# Shaping a nanobody interface against a DUF2790 domain-containing protein

The starting design was a 115-residue nanobody that sat across strands and neighbouring loops of a DUF2790 domain-containing protein from Gammaproteobacteria. Every structure and change in binding was computed, not measured.

Target: MKLLKRLLPITLLLAAGCTYAQSFPEDKVRQIEQKSVEIAQKYAERTGKPVPEVQDYSYSMKLNVAKVIYQSPNIEYCGAVPMIMVFEDSNDELRSIRYRSYGECRNQR

Starting nanobody: QVQLQESGGGLVQAGGSLRLSCAASGSVLSRGFVTWYRQAPGKQREWVATMVPDGGTNYASSVEGRFTLSRDNAKNTVYLQMNSLKPEDTAVYYCNLIFDGQMYWGQGTQVTVSS

In silico complex, binder last:
């Protein structure tokens, strides 16, 4: 018998006032990041460029996108969707950023 | 297959204001990068400002404090409010969208600032 399973559900139920927050599936986030890294590495090797580090986008960044190499899919989801874009900027440098987009919610009527 | 339509260009006196519009043919602007570029005759195309999908904005130093991006998602439109215009701002202004791995360009709108 797995007593640990019974404790986990009870613990979750005892978190008073807990509402189910909708969040983007973590499995898909990992898959998106893994795919972006593979694409960026392959492109970097093919072009003789450094492999880019995935940077979190901040409003102080100048992107100056000249060519999109990869942009993760715009998955239908009500709320924030984690995104990655691999691109070359106007200085011909290979870059990768992590950012968020927002999907439509059906209940917004 | 997104279409972009710029509008709002024209002739204005130095110190004046214009508002450019970039209207998209679908609900794509909230999930894309929307960038304004400008190109004066005989010069390379210059980055002006970018709006990112979460609504954040970034500006070229030459326009910061004078130009403001905003977005109306109900109208599928991004605006570039241009204040305190200078003759150096004279150019064709282009709207660019990066969405779903593709780049889209508008046809451009002429802005002329007279001294």
């Amino acid at each position: 018998m797995k007593l640990l399973k019974r404790l986990l559900p009870i613990t979750l139920l005892l978190a008073a006032g807990c509402t189910y927050a909708q969040s983007f599936p973590e499995d898909k986030v990992r898959q998106i990041e893994q795919k972006s890294v593979e694409i960026a590495q392959k492109y970097a090797e093919r072009t003789g460029k450094p492999v880019p580090e995935v940077q979190d986008y901040s409003y102080s960044m100048k992107l100056n996108v000249a060519k999109v190499i990869y942009q993760s899919p715009n998955i239908e989801y009500c709320g924030a969707v984690p995104m990655i874009m691999v691109f070359e900027d106007s200085n011909d440098e290979l870059r990768s950023i992590r950012y968020r987009s927002y999907g439509e919610c059906r209940n917004q009527r | 297959q997104v279409q972009l339509q710029e509008s709002g260009g024209g002739l204005v006196q130095a110190g004046g204001s214009l508002r450019l519009s970039c209207a998209a043919s679908g609900s794509v602007l909230s999930r894309g990068f929307v960038t304004w570029y400008r190109q004066a005759p005989g010069k390379q195309r210059e980055w002006v400002a970018t709006m990112v999908p979460d609504g954040g904005t970034n500006y070229a130093s030459s326009v910061e404090g004078r130009f403001t991006l905003s977005r109306d998602n109900a109208k599928n439109t991004v605006y570039l409010q241009m204040n305190s215009l200078k003759p150096e701002d004279t150019a064709v202004y282009y709207c660019n969208l990066i969405f779903d791995g593709q780049m889209y360009w508008g046809q451009g709108t002429q802005v002329t600032v007279s001294s």

Numbering is sequential along each chain, and residues are the nanobody's unless assigned to the target.

In CDR1, Phe33 rested on target Leu63, Met85, Ile97 and Tyr99, while Arg31 hydrogen-bonded to target Ser101 and the target's Ile75 backbone. In CDR2, Val52 met target Tyr57, Pro53 lay against target Tyr99 and Ser101, and Asp54 hydrogen-bonded to target Tyr59. In CDR3, Ile98 covered target Val65 and Val68, and the backbones of Asp100 and Gly101 hydrogen-bonded to target Gln71. Framework Trp47 touched target Lys62.

Each candidate was built from, and compared with, the best design so far, called the template.

## The CDR1 and CDR2 contacts

The first candidate combined Arg31 to Lys with Asn58 to Ser, and its predicted binding was stronger than the starting design's. Lys31 kept contact with target Asn74 but gave up arginine's hydrogen bonds, and Ser58 lost a hydrogen bond to the backbone of target Met61. Elsewhere, Met103 gained contact with target Ala66. These changes, mostly losses, did not readily explain the improvement. Both replacements entered the template.

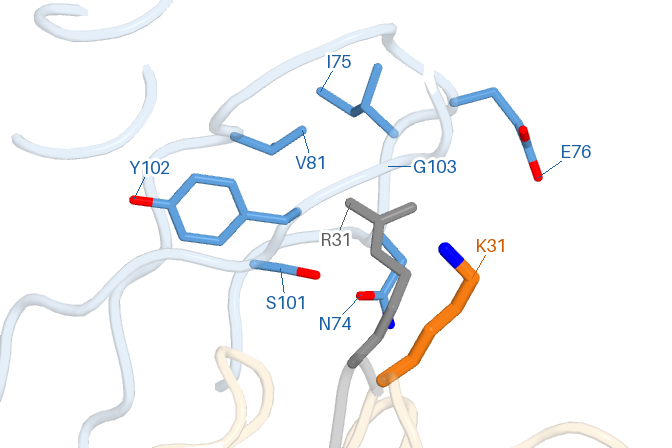
Arg31 to Lys is shown near target Asn74, Ile75 and Ser101, with the old side chain gray, the new one orange and target residues blue. These views use one predicted model apiece and draw its polar contacts as dashes; only those that persist from model to model count as bonds in the text.

With Val52 to Ser, modelled binding appeared enhanced. Serine still lay against target Tyr57, which Phe33 now reached too, and Met103 gained contact with target Val68. The smaller side chain may have let the surfaces settle closer together. Ser52 was carried forward.

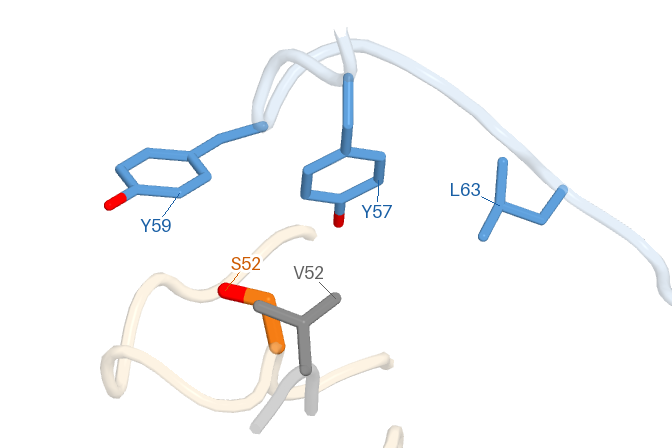
Val52 to Ser is shown with target Tyr57, Tyr59 and Leu63.

After Lys31 to Arg and Ser52 to Ile, the nanobody was predicted to bind far more loosely. Arg31 met target Asn74 without recovering its original hydrogen bonds. Ile52 still touched target Tyr57, but Phe33 no longer did, and Asp54 lost its hold on target Tyr59. Bulk at position 52 may have wedged the surfaces apart, although neither replacement was tested alone.

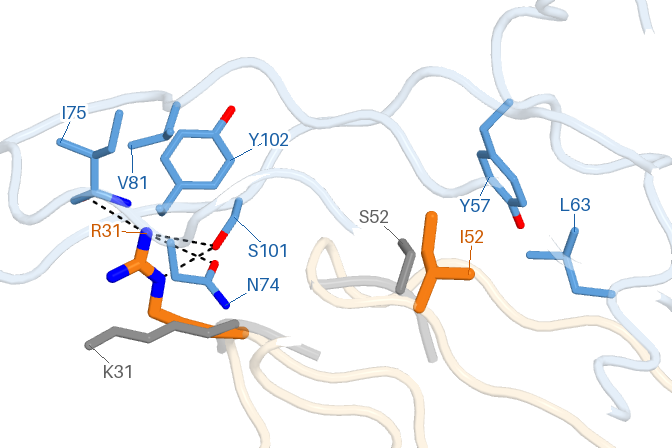
Lys31 to Arg and Ser52 to Ile are shown with target Tyr57 and Asn74.

## The target's strands and Tyr59 loop

Set against the template, the candidate with Pro53 to Lys and Met103 to Val was far inferior in computed binding. Proline had rested on target Tyr99 and Ser101, and methionine on target Val65 and Val68. No reliable arrangement of the complex emerged, so a loss of loop rigidity or of hydrophobic reach remained conjecture.

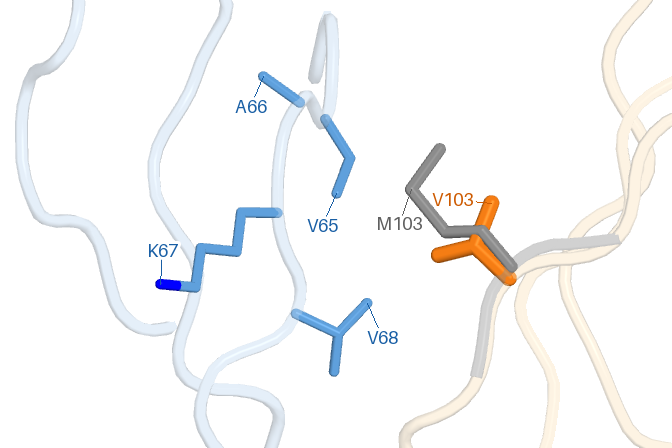
Met103 to Val is overlaid on the template's pose beside target Val65 and Val68.

With Phe33 to Arg, affinity was expected to fall sharply. The phenyl ring had spanned target Tyr57, Leu63, Met85, Ile97 and Tyr99. The candidate could not be placed with confidence, but such a nonpolar patch would probably do little to compensate a buried charge.

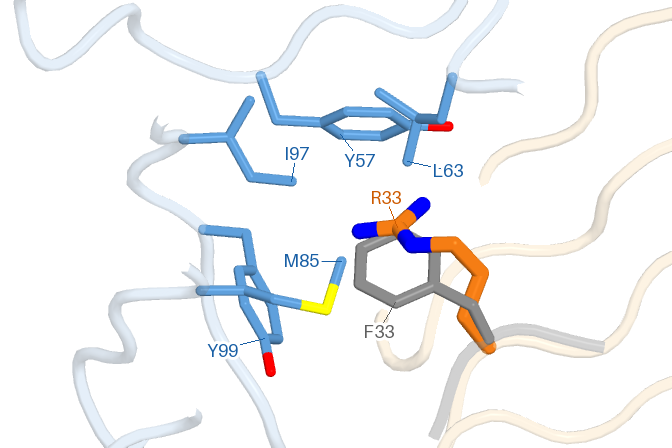
Phe33 to Arg is overlaid on the template's pose among target Tyr57, Leu63, Met85, Ile97 and Tyr99.

The next candidate paired Gly56 to Lys with Ile98 to Met, and its predicted binding was much weaker than the template's. Lys56 leaned on target Tyr59, which glycine had only grazed, while Asp54 lost both its hydrogen bond and its packing there. Met98 kept target Val65 and Val68 but lost target Met85. Either disturbance could have mattered.

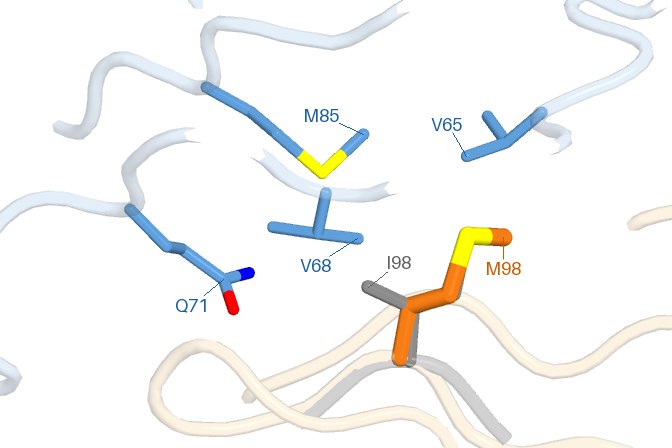
Ile98 to Met is shown with target Val65, Val68 and Met85.

In the presence of Gly56 to Ser and Gly101 to Phe, modelled binding appeared greatly diminished. Phe101 preserved the backbone hydrogen bond and added packing against target Ile69, Tyr70 and Gln71. Ser56, however, met target Tyr59, and Asp54 again lost its contacts there. The repetition suggested that a side chain at position 56 displaced Asp54 from that tyrosine, though neither candidate isolated the effect.

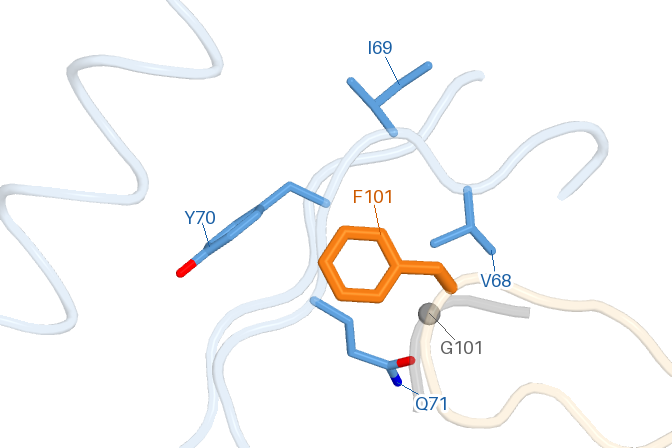
Gly101 to Phe is shown with target Ile69, Tyr70 and Gln71.

After Ser27 to Thr and Pro53 to Asp, the nanobody was expected to bind much less tightly. Ser27 had merely brushed target Glu104, whereas Pro53 had sat against target Tyr99 and Ser101. Trading that ring for a charge seemed the likelier cause, but there was no dependable model of the new contacts.

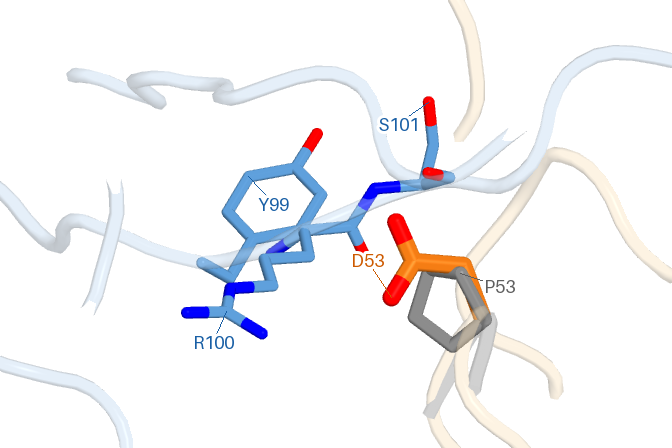
Pro53 to Asp is overlaid on the template's pose beside target Tyr99, Arg100 and Ser101.

Compared with the template, Asp54 to Pro gave markedly inferior predicted binding. Proline retained contact with target Tyr102 but neither hydrogen-bonded to target Tyr59 nor packed against it. This single replacement supported a role for the aspartate's bond, although proline may also have strained the loop.

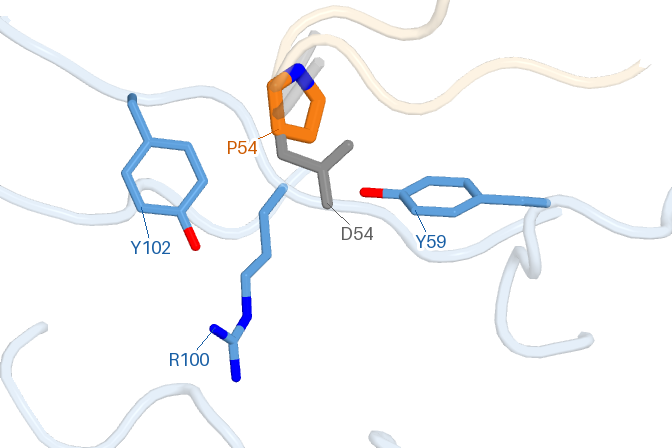
Asp54 to Pro is shown with target Tyr59, Arg100 and Tyr102.

## Around the target's hydrophobic patch and Gln71

With Phe33 to Tyr, affinity was predicted to drop steeply. Only a hydroxyl had been added, yet no trustworthy binding geometry resulted. The patch around target Leu63, Met85 and Ile97 may have offered it neither room nor a polar partner.

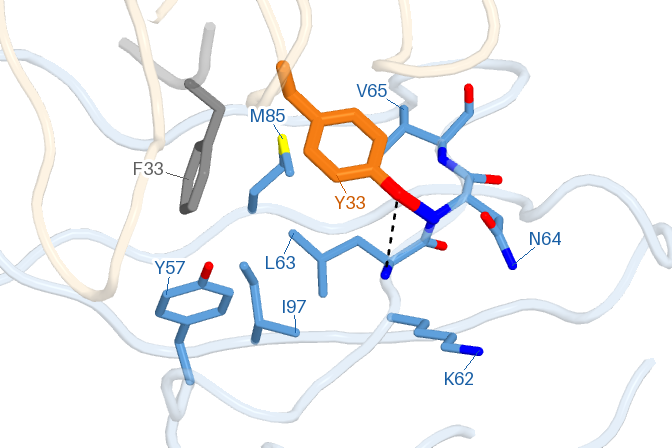
Phe33 to Tyr is shown with target Tyr57, Leu63, Met85 and Ile97.

Phe33 to Ile was assessed next, and its computed binding was far weaker than the template's. Its placement was also uncertain. Hydrophobicity alone seemed insufficient, perhaps because a short, branched side chain could not bridge target Tyr57 and Tyr99 as the flat ring had.

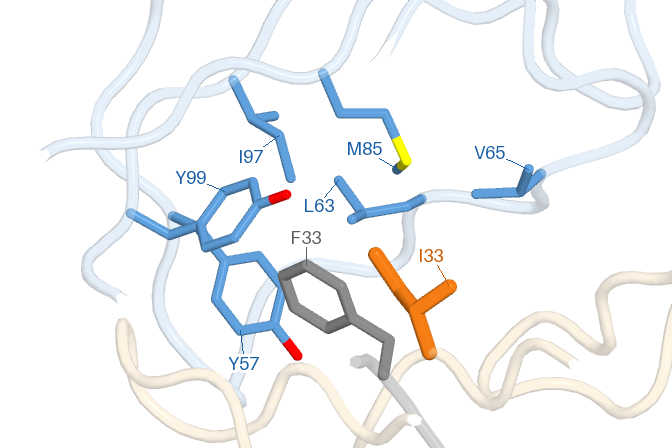
Phe33 to Ile is shown with target Tyr57, Leu63, Met85 and Tyr99.

In the presence of Gly101 to Ile, modelled binding appeared essentially unaffected. Isoleucine kept the backbone hydrogen bond to target Gln71 and added packing on target Val68 and Gln71. The position apparently had room for a side chain but gained little from this one, and the template kept glycine.

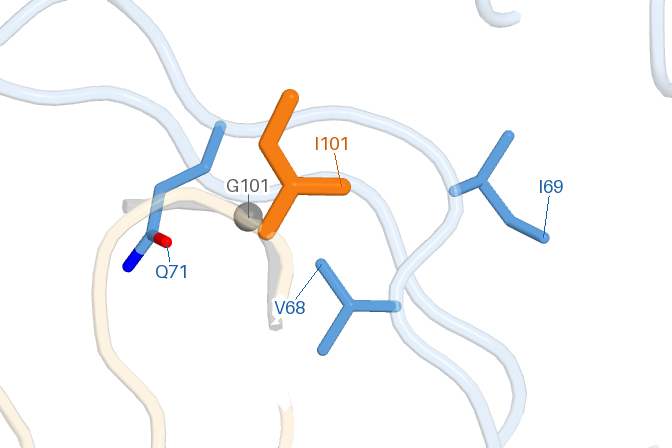
Gly101 to Ile is shown with target Val68, Ile69 and Gln71.

After Lys31 to Tyr and Pro53 to Ile, predicted binding was far looser. In the template, Lys31 only skimmed target Asn74, Ser101 and Tyr102, while Pro53 pressed on target Tyr99 and Ser101. The new contacts could not be established. Lysine, aspartate and isoleucine had now all fared poorly at position 53, suggesting a need for proline's shape, though each came with another replacement.

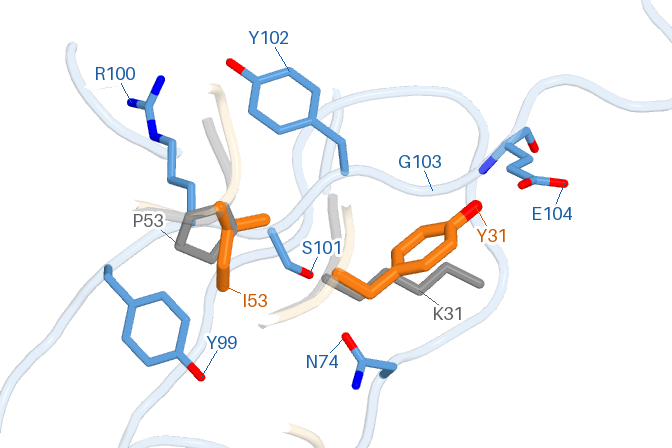
Lys31 to Tyr and Pro53 to Ile are overlaid on the template's pose near target Asn74, Tyr99 and Ser101.

Set beside the template, the candidate with Ile98 to Gln and Phe99 to Arg was greatly inferior in computed binding. Gln98 kept target Val68 and Met85 and gained a hydrogen bond to target Gln71, but lost target Val65. Position 99 stayed at the fringe, near target Gln71. A polar amide may have suited this greasy surface poorly, though the arginine could also have contributed.

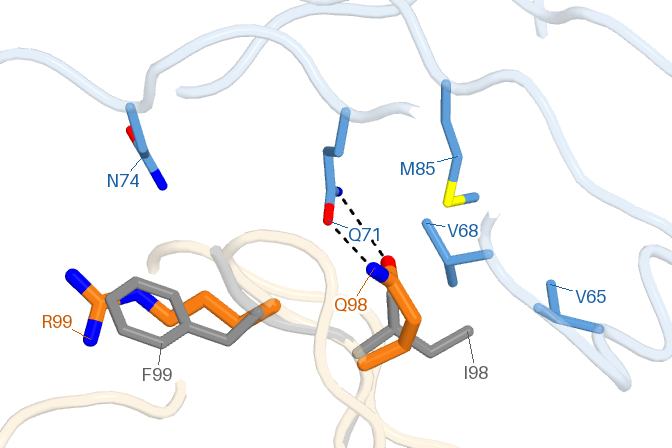
Ile98 to Gln and Phe99 to Arg are shown with target Val65, Val68, Gln71 and Met85.

With Phe33 to Leu and Phe99 to Tyr, affinity was expected to decrease substantially. Leu33 held target Met85 and Tyr99 but lost target Tyr57, Leu63 and Ile97, while the nanobody's new Tyr99 remained peripheral. Ser58 gained packing on target Tyr59 as Asp54 lost it, and Met103 left target Val68. Poorer coverage of the patch was a plausible cause.

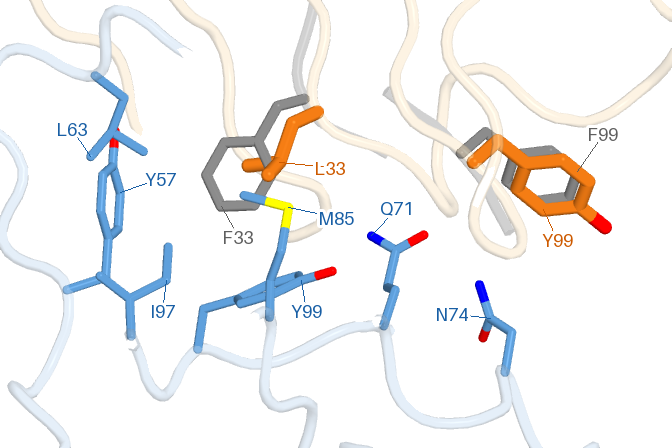
Phe33 to Leu and Phe99 to Tyr are shown with target Leu63, Gln71, Met85 and Tyr99.

The candidate with Ser52 to Thr had much weaker predicted binding than the template. Threonine still touched target Tyr57, but Asp54 lost its packing against target Tyr59. Like valine and isoleucine, threonine branches next to the backbone, and since it retains a hydroxyl, serine's advantage probably lay in its small size.

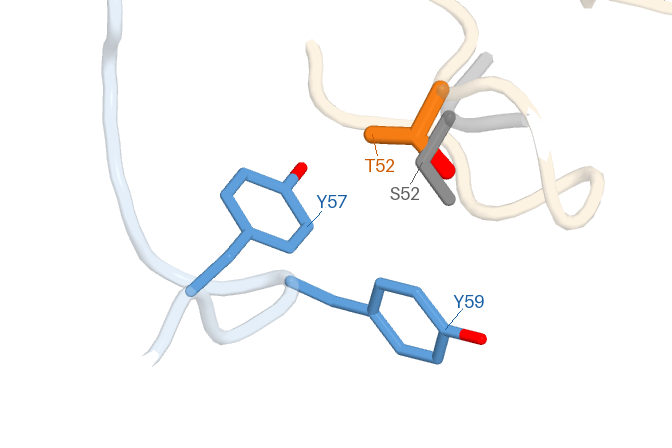
Ser52 to Thr is shown with target Tyr57 and Tyr59.

## The whole interface

The best design was the second candidate, carrying Arg31 to Lys, Val52 to Ser and Asn58 to Ser. Its interface was confidently modelled, and its predicted binding was far better than the starting design's.

Final nanobody: QVQLQESGGGLVQAGGSLRLSCAASGSVLSKGFVTWYRQAPGKQREWVATMSPDGGTSYASSVEGRFTLSRDNAKNTVYLQMNSLKPEDTAVYYCNLIFDGQMYWGQGTQVTVSS

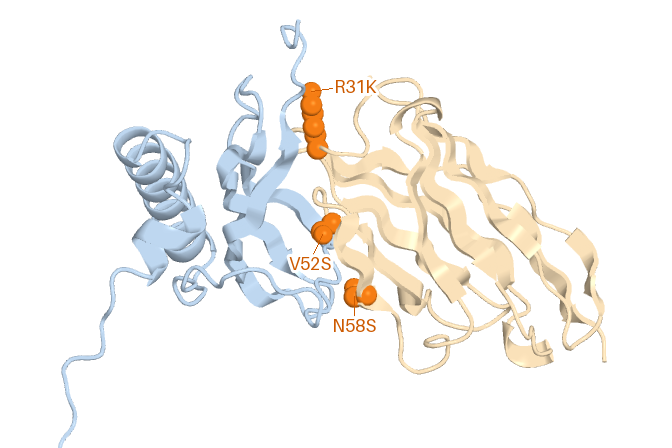
The final complex is shown with the target pale blue, the nanobody pale orange, and Lys31, Ser52 and Ser58 as orange spheres.

The predictions favored phenylalanine at position 33, covering target Tyr57, Leu63, Met85, Ile97 and Tyr99. They also favored a compact CDR2, with a small serine at 52, proline at 53, aspartate at 54 bonded to target Tyr59, and probably glycine at 56. In CDR3, the favored arrangement put hydrophobic Ile98 and Met103 on target Val65 and Val68, with backbone hydrogen bonds from positions 100 and 101 to target Gln71. Position 101 tolerated isoleucine.

The predictions argued against charged, hydroxyl-bearing or aliphatic side chains at 33, branching at 52, and any added contact that came at the expense of Asp54's hold on target Tyr59.